# Editing a nanobody against a MarR-family regulator

The target is a MarR-family DNA-binding transcriptional regulator from Aurantimonadaceae.

Target sequence: MSSSAQQPNISAAASPQSRAFVPSLVNIMKSGRALITLRLAEIGLHSGQDHLLVALDPNGAPQLVSQLAEATGVRASTTSKMLDRLELKGLVTRRSDGPDRRHTMVSLTPEGIALRAEVETLWENVEAYIMRGCADGEEEDVRHAASRLDALMTERLRRLR

Starting nanobody, numbered sequentially along the chain: QVQLQESGGGLVQAGGSLRLSCAASGSTEGILIFGWYRQAPGKEREFVAAIGRRGSTVYADSVKGRFTISRDNAKNTVYLQMNSLKPEDTAVYYCAVLLLFSSGGKYWGQGTQVTVSS

Predicted starting complex, target first:
Amino acid sequence: MSSSAQQPNISAAASPQSRAFVPSLVNIMKSGRALITLRLAEIGLHSGQDHLLVALDPNGAPQLVSQLAEATGVRASTTSKMLDRLELKGLVTRRSDGPDRRHTMVSLTPEGIALRAEVETLWENVEAYIMRGCADGEEEDVRHAASRLDALMTERLRRLR
Amino acid sequence: QVQLQESGGGLVQAGGSLRLSCAASGSTEGILIFGWYRQAPGKEREFVAAIGRRGSTVYADSVKGRFTISRDNAKNTVYLQMNSLKPEDTAVYYCAVLLLFSSGGKYWGQGTQVTVSS
């Protein structure tokens, strides 16, 4: 039985729309992080610490470190190292119930709550800066598209787990 | 390398008002958060209020609605407006700062006495 399989024609030019979509998505991720990182330096934070601070309860209620790691999509060991740095700065506190580290609780200090609010304002300012380029009425379309991309990509990532 | 000078403390009757000030001098670049703490005789130092560089505020429940924190970044000065004072507000009030590039905790002022008489 001869093989009927043919090599796919991978040299066929992709439509401009398909090449623009994926390269644009990669650029959006890079540009978004760059815009945020430039501003995080002004408030003494490194990339990723903004996401971790915002995932903490804004009123300082304690949370399990394991739940925080799951919510941020970061490995527990990486989350713990990031919390070490924040604790040294006086932004969070941790409390363990006995020797079992999976029951470690973390909460924002008052200074941490203030800085978390500053991060949220920073994110709002980045949004406003980006949206300056919108035509009248375009802003709602951009927000909707971003929300849809987030939902679609999040669902696809969840299925890979 | 940061010096903090509190002022505005004193004796006031219950229901009265005071305004505390804390001026920072020395290596003040990068002051990120100003805070006010207080310590009554025989008690632990407790948080009162904090303000971030962009104006976000946090208050202890015991002072919310009565006290207002503000800052003047150009003067590197934080203020605490204390209204409707009660005898339980009697304490030494400490200014504190968290620095942008510090590896450690907070820097403290020497404190100013607030006494609220009944």
């Amino acid at each position: 039985m001869s093989s009927s399989a043919q090599q796919p024609n991978i040299s066929a030019a992709a439509s401009p729309q398909s090449r623009a979509f994926v390269p644009s998505l990669v650029n959006i991720m890079k540009s978004g992080r760059a815009l945020i990182t430039l501003r995080l330096a002004e408030i003494g934070l490194h990339s990723g610490q903004d996401h971790l601070l915002v995932a903490l309860d804004p009123n300082g209620a304690p949370q399990l470190v394991s739940q925080l790691a799951e919510a941020t999509g970061v490995r527990a060991s990486t989350t713990s190292k990031m919390l070490d740095r924040l604790e040294l700065k006086g932004l969070v506190t941790r409390r363990s119930d006995g020797p079992d580290r999976r029951h470690t609780m973390v909460s924002l200090t008052p200074e941490g709550i203030a800085l978390r609010a500053e991060v949220e304002t920073l994110w709002e300012n980045v949004e406003a800066y980006i949206m300056r380029g919108c035509a009248d009425g375009e802003e709602e379309d951009v927000r909707h598209a971003a929300s849809r991309l987030d939902a679609l990509m999040t669902e696809r990532l969840r299925r890979l787990r | 390398q940061v010096q903090l000078q509190e002022s505005g403390g004193g004796l006031v009757q219950a229901g009265g008002s005071l305004r505390l000030s804390c001026a920072a001098s020395g290596s003040t670049e990068g002051i990120l958060i100003f805070g006010w703490y207080r310590q009554a005789p025989g008690k632990e130092r407790e948080f009162v209020a904090a303000i971030g560089r962009r104006g976000s505020t946090v208050y202890a429940d015991s002072v919310k609605g009565r006290f207002t924190i503000s800052r003047d970044n150009a003067k590197n000065t934080v203020y605490l407006q204390m209204n409707s004072l009660k005898p339980e507000d009697t304490a030494v009030y400490y200014c504190a700062v968290l620095l942008l590039f510090s590896s450690g905790g907070k820097y403290w002022g020497q404190g100013t006495q607030v006494t609220v008489s009944s």

All structures and binding outcomes here were computed rather than measured.

## 1. Candidate R53F

The binder's Arg53, in CDR2, hydrogen-bonded to the backbone of the target's Glu42, and through its own backbone to the target's Glu118. With R53F, predicted binding deteriorated, and the starting design remained the baseline.

Phe53 lost both bonds and only grazed Glu118. A phenyl ring has no donor to offer a backbone carbonyl, so the position probably needs a polar tip.

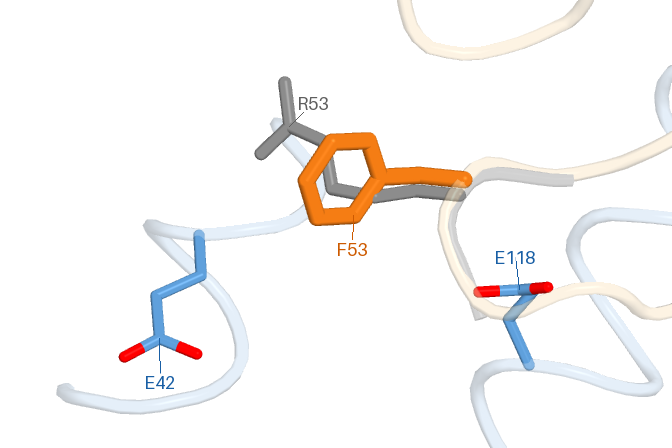
R53F near the target's Glu42 and Glu118, with the old side chain gray, the new one orange and target residues blue. The close-ups each come from a single predicted structure, whose polar contacts are dashed; the text counts only contacts that most of the models share.

## 2. Candidate L98D

Leu98, in the binder's CDR3, packed against the target's Leu91 and Glu111. For L98D, the model expected binding to fall sharply, and the edit was dropped.

The complex could not be placed with confidence, so there were no new contacts to read. Aspartate would take away a hydrophobic surface and put a negative charge beside Glu111, and either change could be costly.

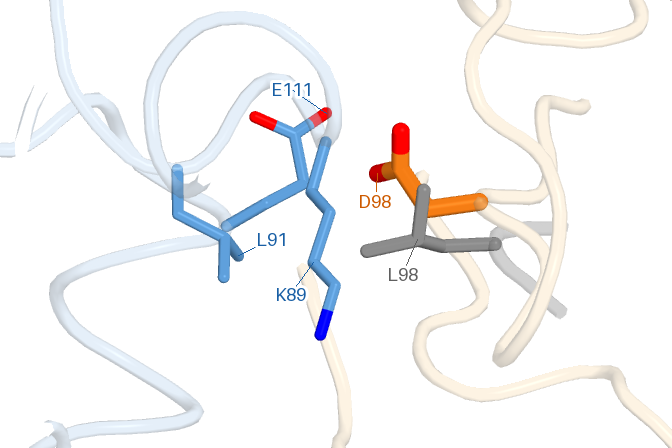
L98D with the target's Lys89, Leu91 and Glu111.

## 3. Candidate G55Y

The binder's Gly55, in CDR2, made a backbone hydrogen bond to the target's Glu118. G55Y left predicted binding essentially as it was, and the baseline stood.

Tyr55 kept that bond and added no contact with its ring. What matters here seems to be the main chain, which both residues supplied.

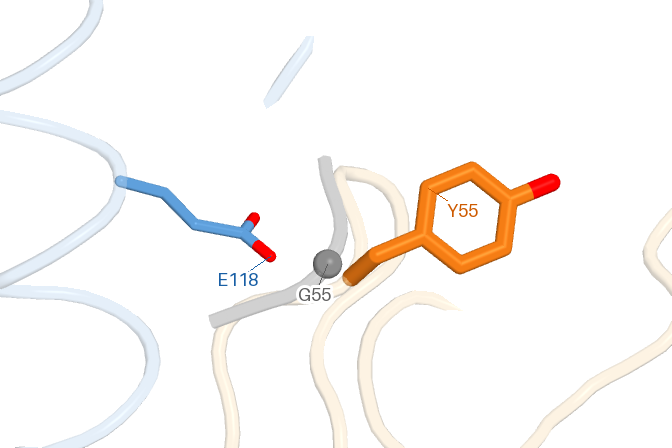
G55Y beside the target's Glu118.

## 4. Candidate G104A

Gly104, in the binder's CDR3, only brushed the target's Leu88 and Lys89. Carrying G104A, the binder was predicted to engage the target about as readily as before, so the edit was not kept.

Ala104 had no consistent contact with the target. The position apparently lay at the fringe of the interface, where a methyl group made little difference.

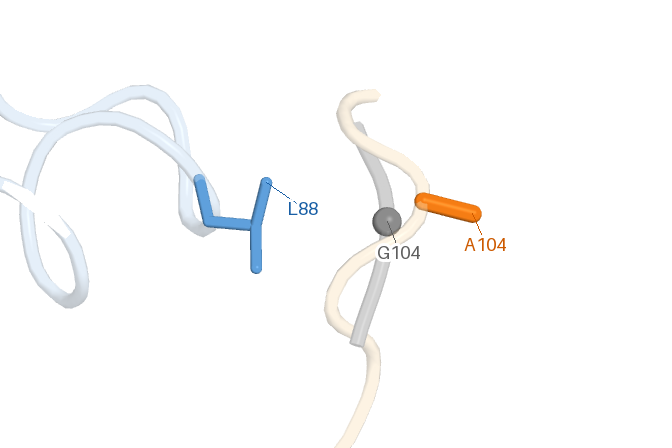
G104A near the target's Leu88.

## 5. Candidate L100W

The binder's Leu100, also in CDR3, rested on the target's Ile43 and Gly44. With L100W, the modelled binder held the target less firmly, and leucine stayed.

Trp100 still touched Gly44 and gained a backbone hydrogen bond to the target's Lys89, but it lost Ile43. The broad, rigid indole probably could not settle against that side chain as leucine had, and the new bond did not compensate.

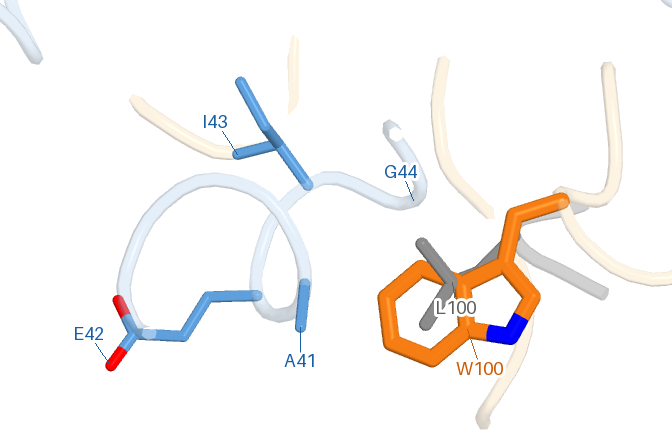
L100W with the target's Ala41, Glu42, Ile43 and Gly44.

## 6. Candidate L98F

This edit put an aromatic ring in place of the binder's Leu98, which lay against the target's Leu91 and Glu111. Relative to the baseline, predicted binding deteriorated, and L98F was set aside.

Phe98 packed on Lys89 and Leu91 but left Glu111. Elsewhere, the binder's Ile33, Leu100 and Phe101 picked up the target's Ala114, Lys89 and Gly44, respectively, so the added contacts alone do not explain the result. The ring may have pushed the loop into a poorer fit. Taken with L98D, this suggested that position 98 needs hydrophobic character in a suitable shape.

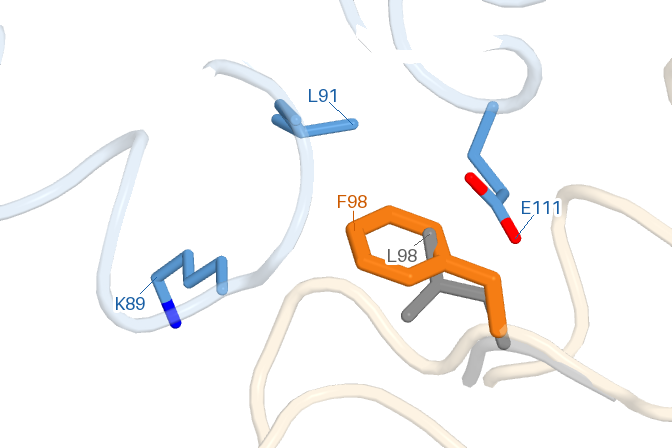
L98F with the target's Lys89, Leu91 and Glu111.

## 7. Candidate V58L

The binder's Val58, in CDR2, sat on the target's helical residues Ile113 and Ala114. For V58L, the model expected a steep fall in binding, and the baseline was unchanged.

Leu58 touched Pro110 and Ile113 but no longer Ala114. Since both side chains are hydrophobic, shape was the likely problem: valine branches close to the backbone, whereas leucine carries its bulk farther out and may not fit against this helix.

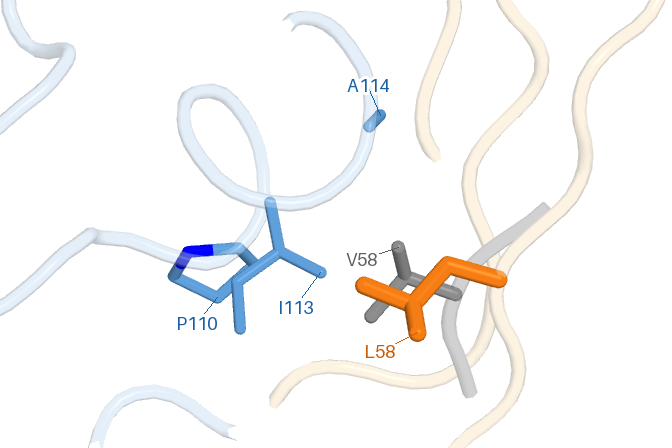
V58L with the target's Pro110, Ile113 and Ala114.

## 8. Candidate L32A, I33N, R53H and S56N

In the binder's CDR1, Leu32 packed on the target's Ile43 and Leu115, and Ile33 on Glu111. In CDR2, Arg53 bonded to Glu42 and Glu118, while Ser56 hydrogen-bonded to the Ala114 backbone and both bonded to and packed on Glu118. Together, L32A, I33N, R53H and S56N greatly reduced predicted binding, and none was retained.

No reliable binding arrangement emerged. The set stripped hydrophobic surface from CDR1 while altering hydrogen-bonding groups in CDR2, which may have weakened both loops' hold at once. No single edit could be blamed.

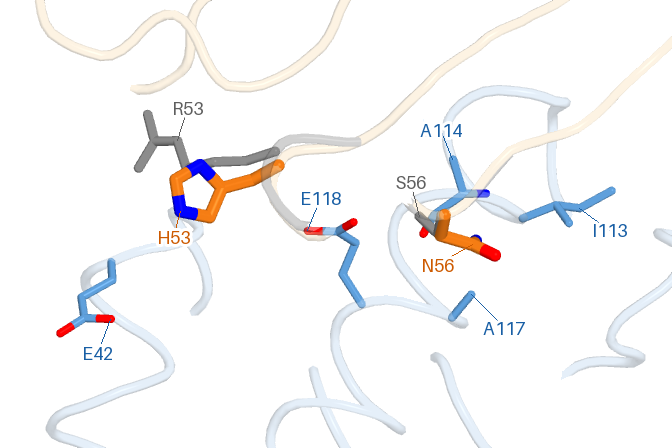
S56N and R53H, laid onto the baseline's pose, with the target's Glu42, Ile113, Ala114, Ala117 and Glu118.

## 9. Candidate R54F

The binder's Arg54, in CDR2, formed a salt bridge with the target's Glu42, packed on Glu118 and hydrogen-bonded to it through the backbone. Carrying R54F, the binder was predicted to engage the target more readily, and this candidate became the baseline.

Phe54 gave up the salt bridge, kept the Glu118 contacts and added packing on Ile43 and Thr121. A surface salt bridge often earns little because water competes for both charges, so covering nonpolar surface was probably the better trade. The same substitution one residue earlier had found no such packing.

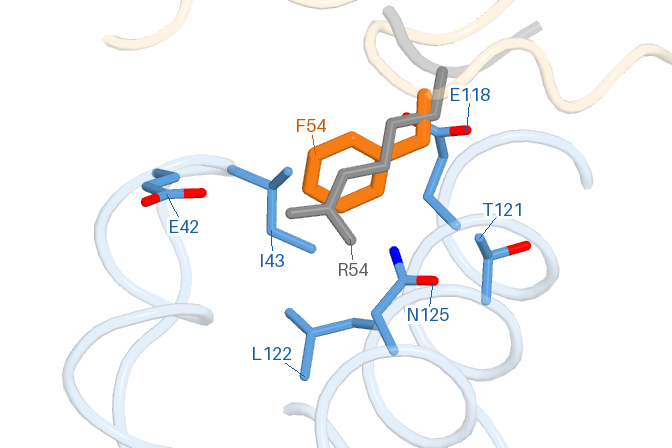
R54F with the target's Glu42, Ile43, Glu118, Thr121, Leu122 and Asn125.

## 10. Candidate V58A

This edit shortened the binder's Val58, which packed on the target's Ile113 and Ala114. With V58A, the modelled binder held the target far less firmly, so the R54F design remained the baseline.

Ala58 still touched both residues, while the binder's Leu98 lost its packing on Glu111. Those changes hardly account for so large a drop, though a lone methyl presumably filled the space less well. With both a larger and a smaller side chain faring badly, valine looked closely matched to the site.

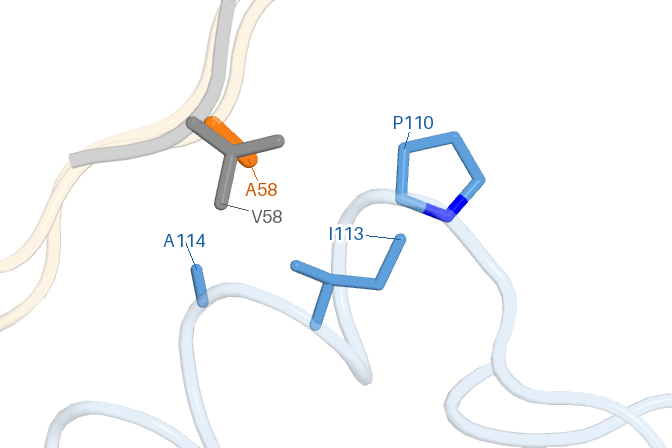
V58A with the target's Pro110, Ile113 and Ala114.

## 11. Candidate G52A

The binder's Gly52, in CDR2, made only glancing contact with the target's Glu118. With G52A, predicted binding improved, and the edit joined R54F in the baseline.

Ala52 packed on Ala114 and Glu118. The binder's Gly105 also gained a main-chain hydrogen bond with the backbone of the target's Leu88, while Ser56 lost its packing on Ala117. The methyl probably filled a small gap against the helix, and it may also have steadied the loop, since alanine allows fewer backbone conformations than glycine.

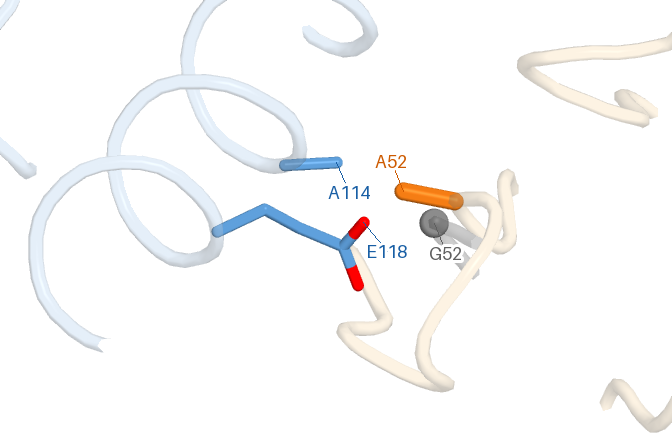
G52A with the target's Ala114 and Glu118.

## 12. Candidate R53K, L98I, S102G and K106R

The binder's Arg53 bonded to the target's Glu42 and Glu118. In CDR3, Leu98 now packed only on Glu111, Ser102 made a backbone hydrogen bond to Lys89, and Lys106 formed a salt bridge with Glu111. For R53K, L98I, S102G and K106R together, the model expected binding to rise, and all four entered the baseline.

Lys53 and Gly102 preserved their predecessors' bonds. Ile98 packed on Lys89 and Gly90 as well as Glu111. Arg106 kept the salt bridge, packed on Glu111 and hydrogen-bonded to the Gly90 backbone, as suits a guanidinium group with several donors. The binder's Leu99 gained a backbone bond to Lys89. CDR3 seemed better seated on this target loop, but the gain could not be assigned to any one edit.

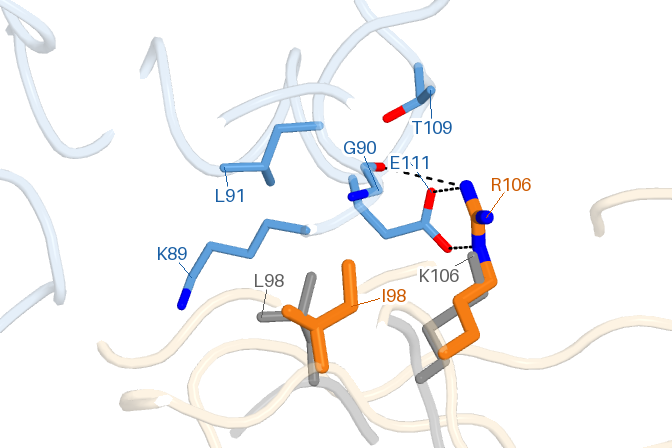
L98I and K106R with the target's Lys89, Gly90, Leu91, Thr109 and Glu111.

## 13. Candidate A52G

This edit removed the methyl of the binder's Ala52, which packed on the target's Ala114 and Glu118. A52G reduced predicted binding, and alanine stayed in the baseline.

Gly52 again scarcely reached Glu118. The binder's Ser56 gained a hydrogen bond to Glu118, but Ile98 lost its packing on Lys89. Alanine had now outperformed glycine in two backgrounds, supporting the idea that its methyl fills useful space.

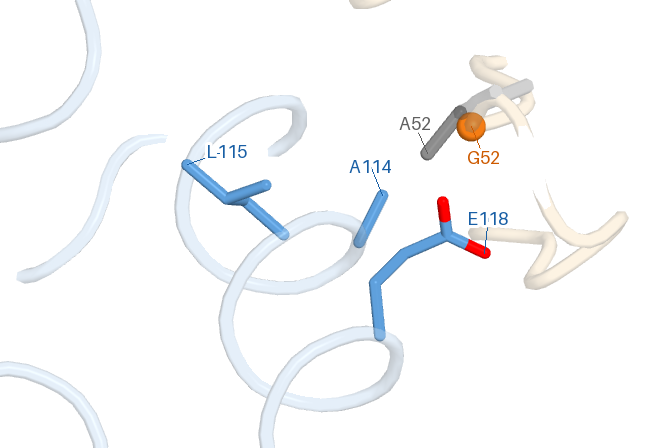
A52G with the target's Ala114, Leu115 and Glu118.

## 14. Candidate L32K

The binder's Leu32 lay against the target's hydrophobic pair, Ile43 and Leu115. Carrying L32K, the binder was predicted to engage the target less readily, and the edit was discarded.

Lys32 kept only Ile43, while the binder's Ile33 took up Leu115. CDR3 contacts shifted too: Leu100 traded Ile43 for Lys89 and Leu91, Ile98 lost its packing on Lys89, and Leu99 lost its backbone bond to that residue. A flexible, charged side chain probably suited this nonpolar patch poorly and disturbed the neighboring loop.

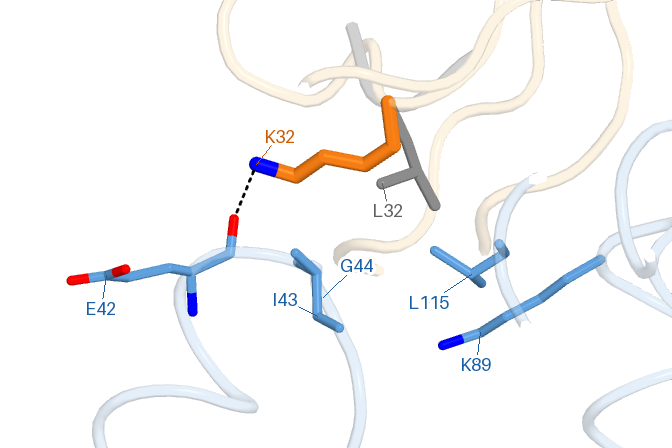
L32K with the target's Glu42, Ile43, Gly44, Lys89 and Leu115.

## 15. Candidate G102E

The binder's Gly102 hydrogen-bonded through its backbone to the target's Lys89. With G102E, the modelled binder held the target about as firmly, and the baseline stood.

Glu102 kept the bond without forming a salt bridge, and the binder's Phe101 gained packing on Gly44. Serine, glycine and glutamate all made the same main-chain contact, so the side chain appeared to matter little.

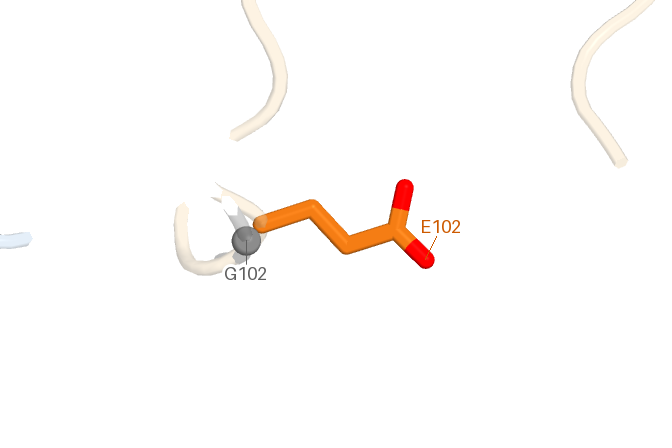
G102E, with no target residue close enough to be drawn.

## What the target wants from a binder

The best design was candidate 12, carrying G52A, R53K, R54F, L98I, S102G and K106R. It was predicted to bind far better than the starting nanobody, with a confidently modelled interface.

Final sequence: QVQLQESGGGLVQAGGSLRLSCAASGSTEGILIFGWYRQAPGKEREFVAAIAKFGSTVYADSVKGRFTISRDNAKNTVYLQMNSLKPEDTAVYYCAVILLFGSGGRYWGQGTQVTVSS

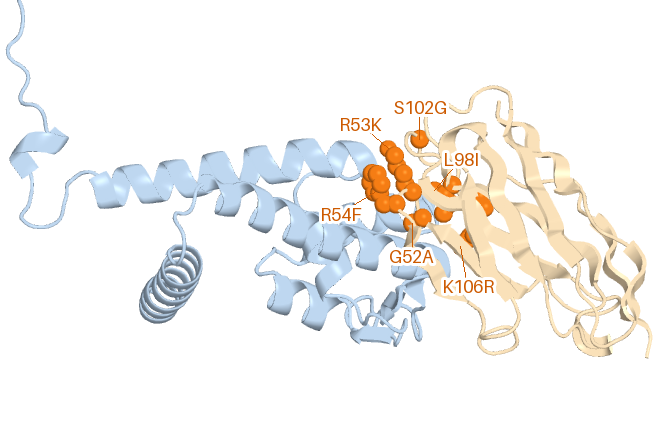
The whole final complex, with the target pale blue, the binder pale orange and side chains that differ from the start as orange spheres.

Along the target's helix from Pro110 to Glu118, the predictions favored closely fitted side chains: alanine at binder position 52 and valine at 58. The backbone of binder residues 53 to 56 hydrogen-bonded to Glu118. Around the target's Ile43, the preference was for hydrophobic cover from the binder's Leu32, Phe54 and Leu100, with a long polar donor, lysine or arginine, at 53 reaching the Glu42 backbone.

The target's Leu88 to Gly90 stretch took backbone hydrogen bonds from CDR3. Beside it and Glu111, the favored designs had a branched aliphatic residue at binder position 98 and a positive one at 106. The binder's Ile33 and framework Tyr37 also contacted Glu111, and Phe47 packed on Pro110, though none was tested alone. Positions 55, 102 and 104 tolerated the substitutions tried.

The predictions argued against lysine at binder position 32, aspartate at 98, bulky aromatics at 53, 98 or 100, a return to glycine at 52, and either enlarging or shrinking Val58.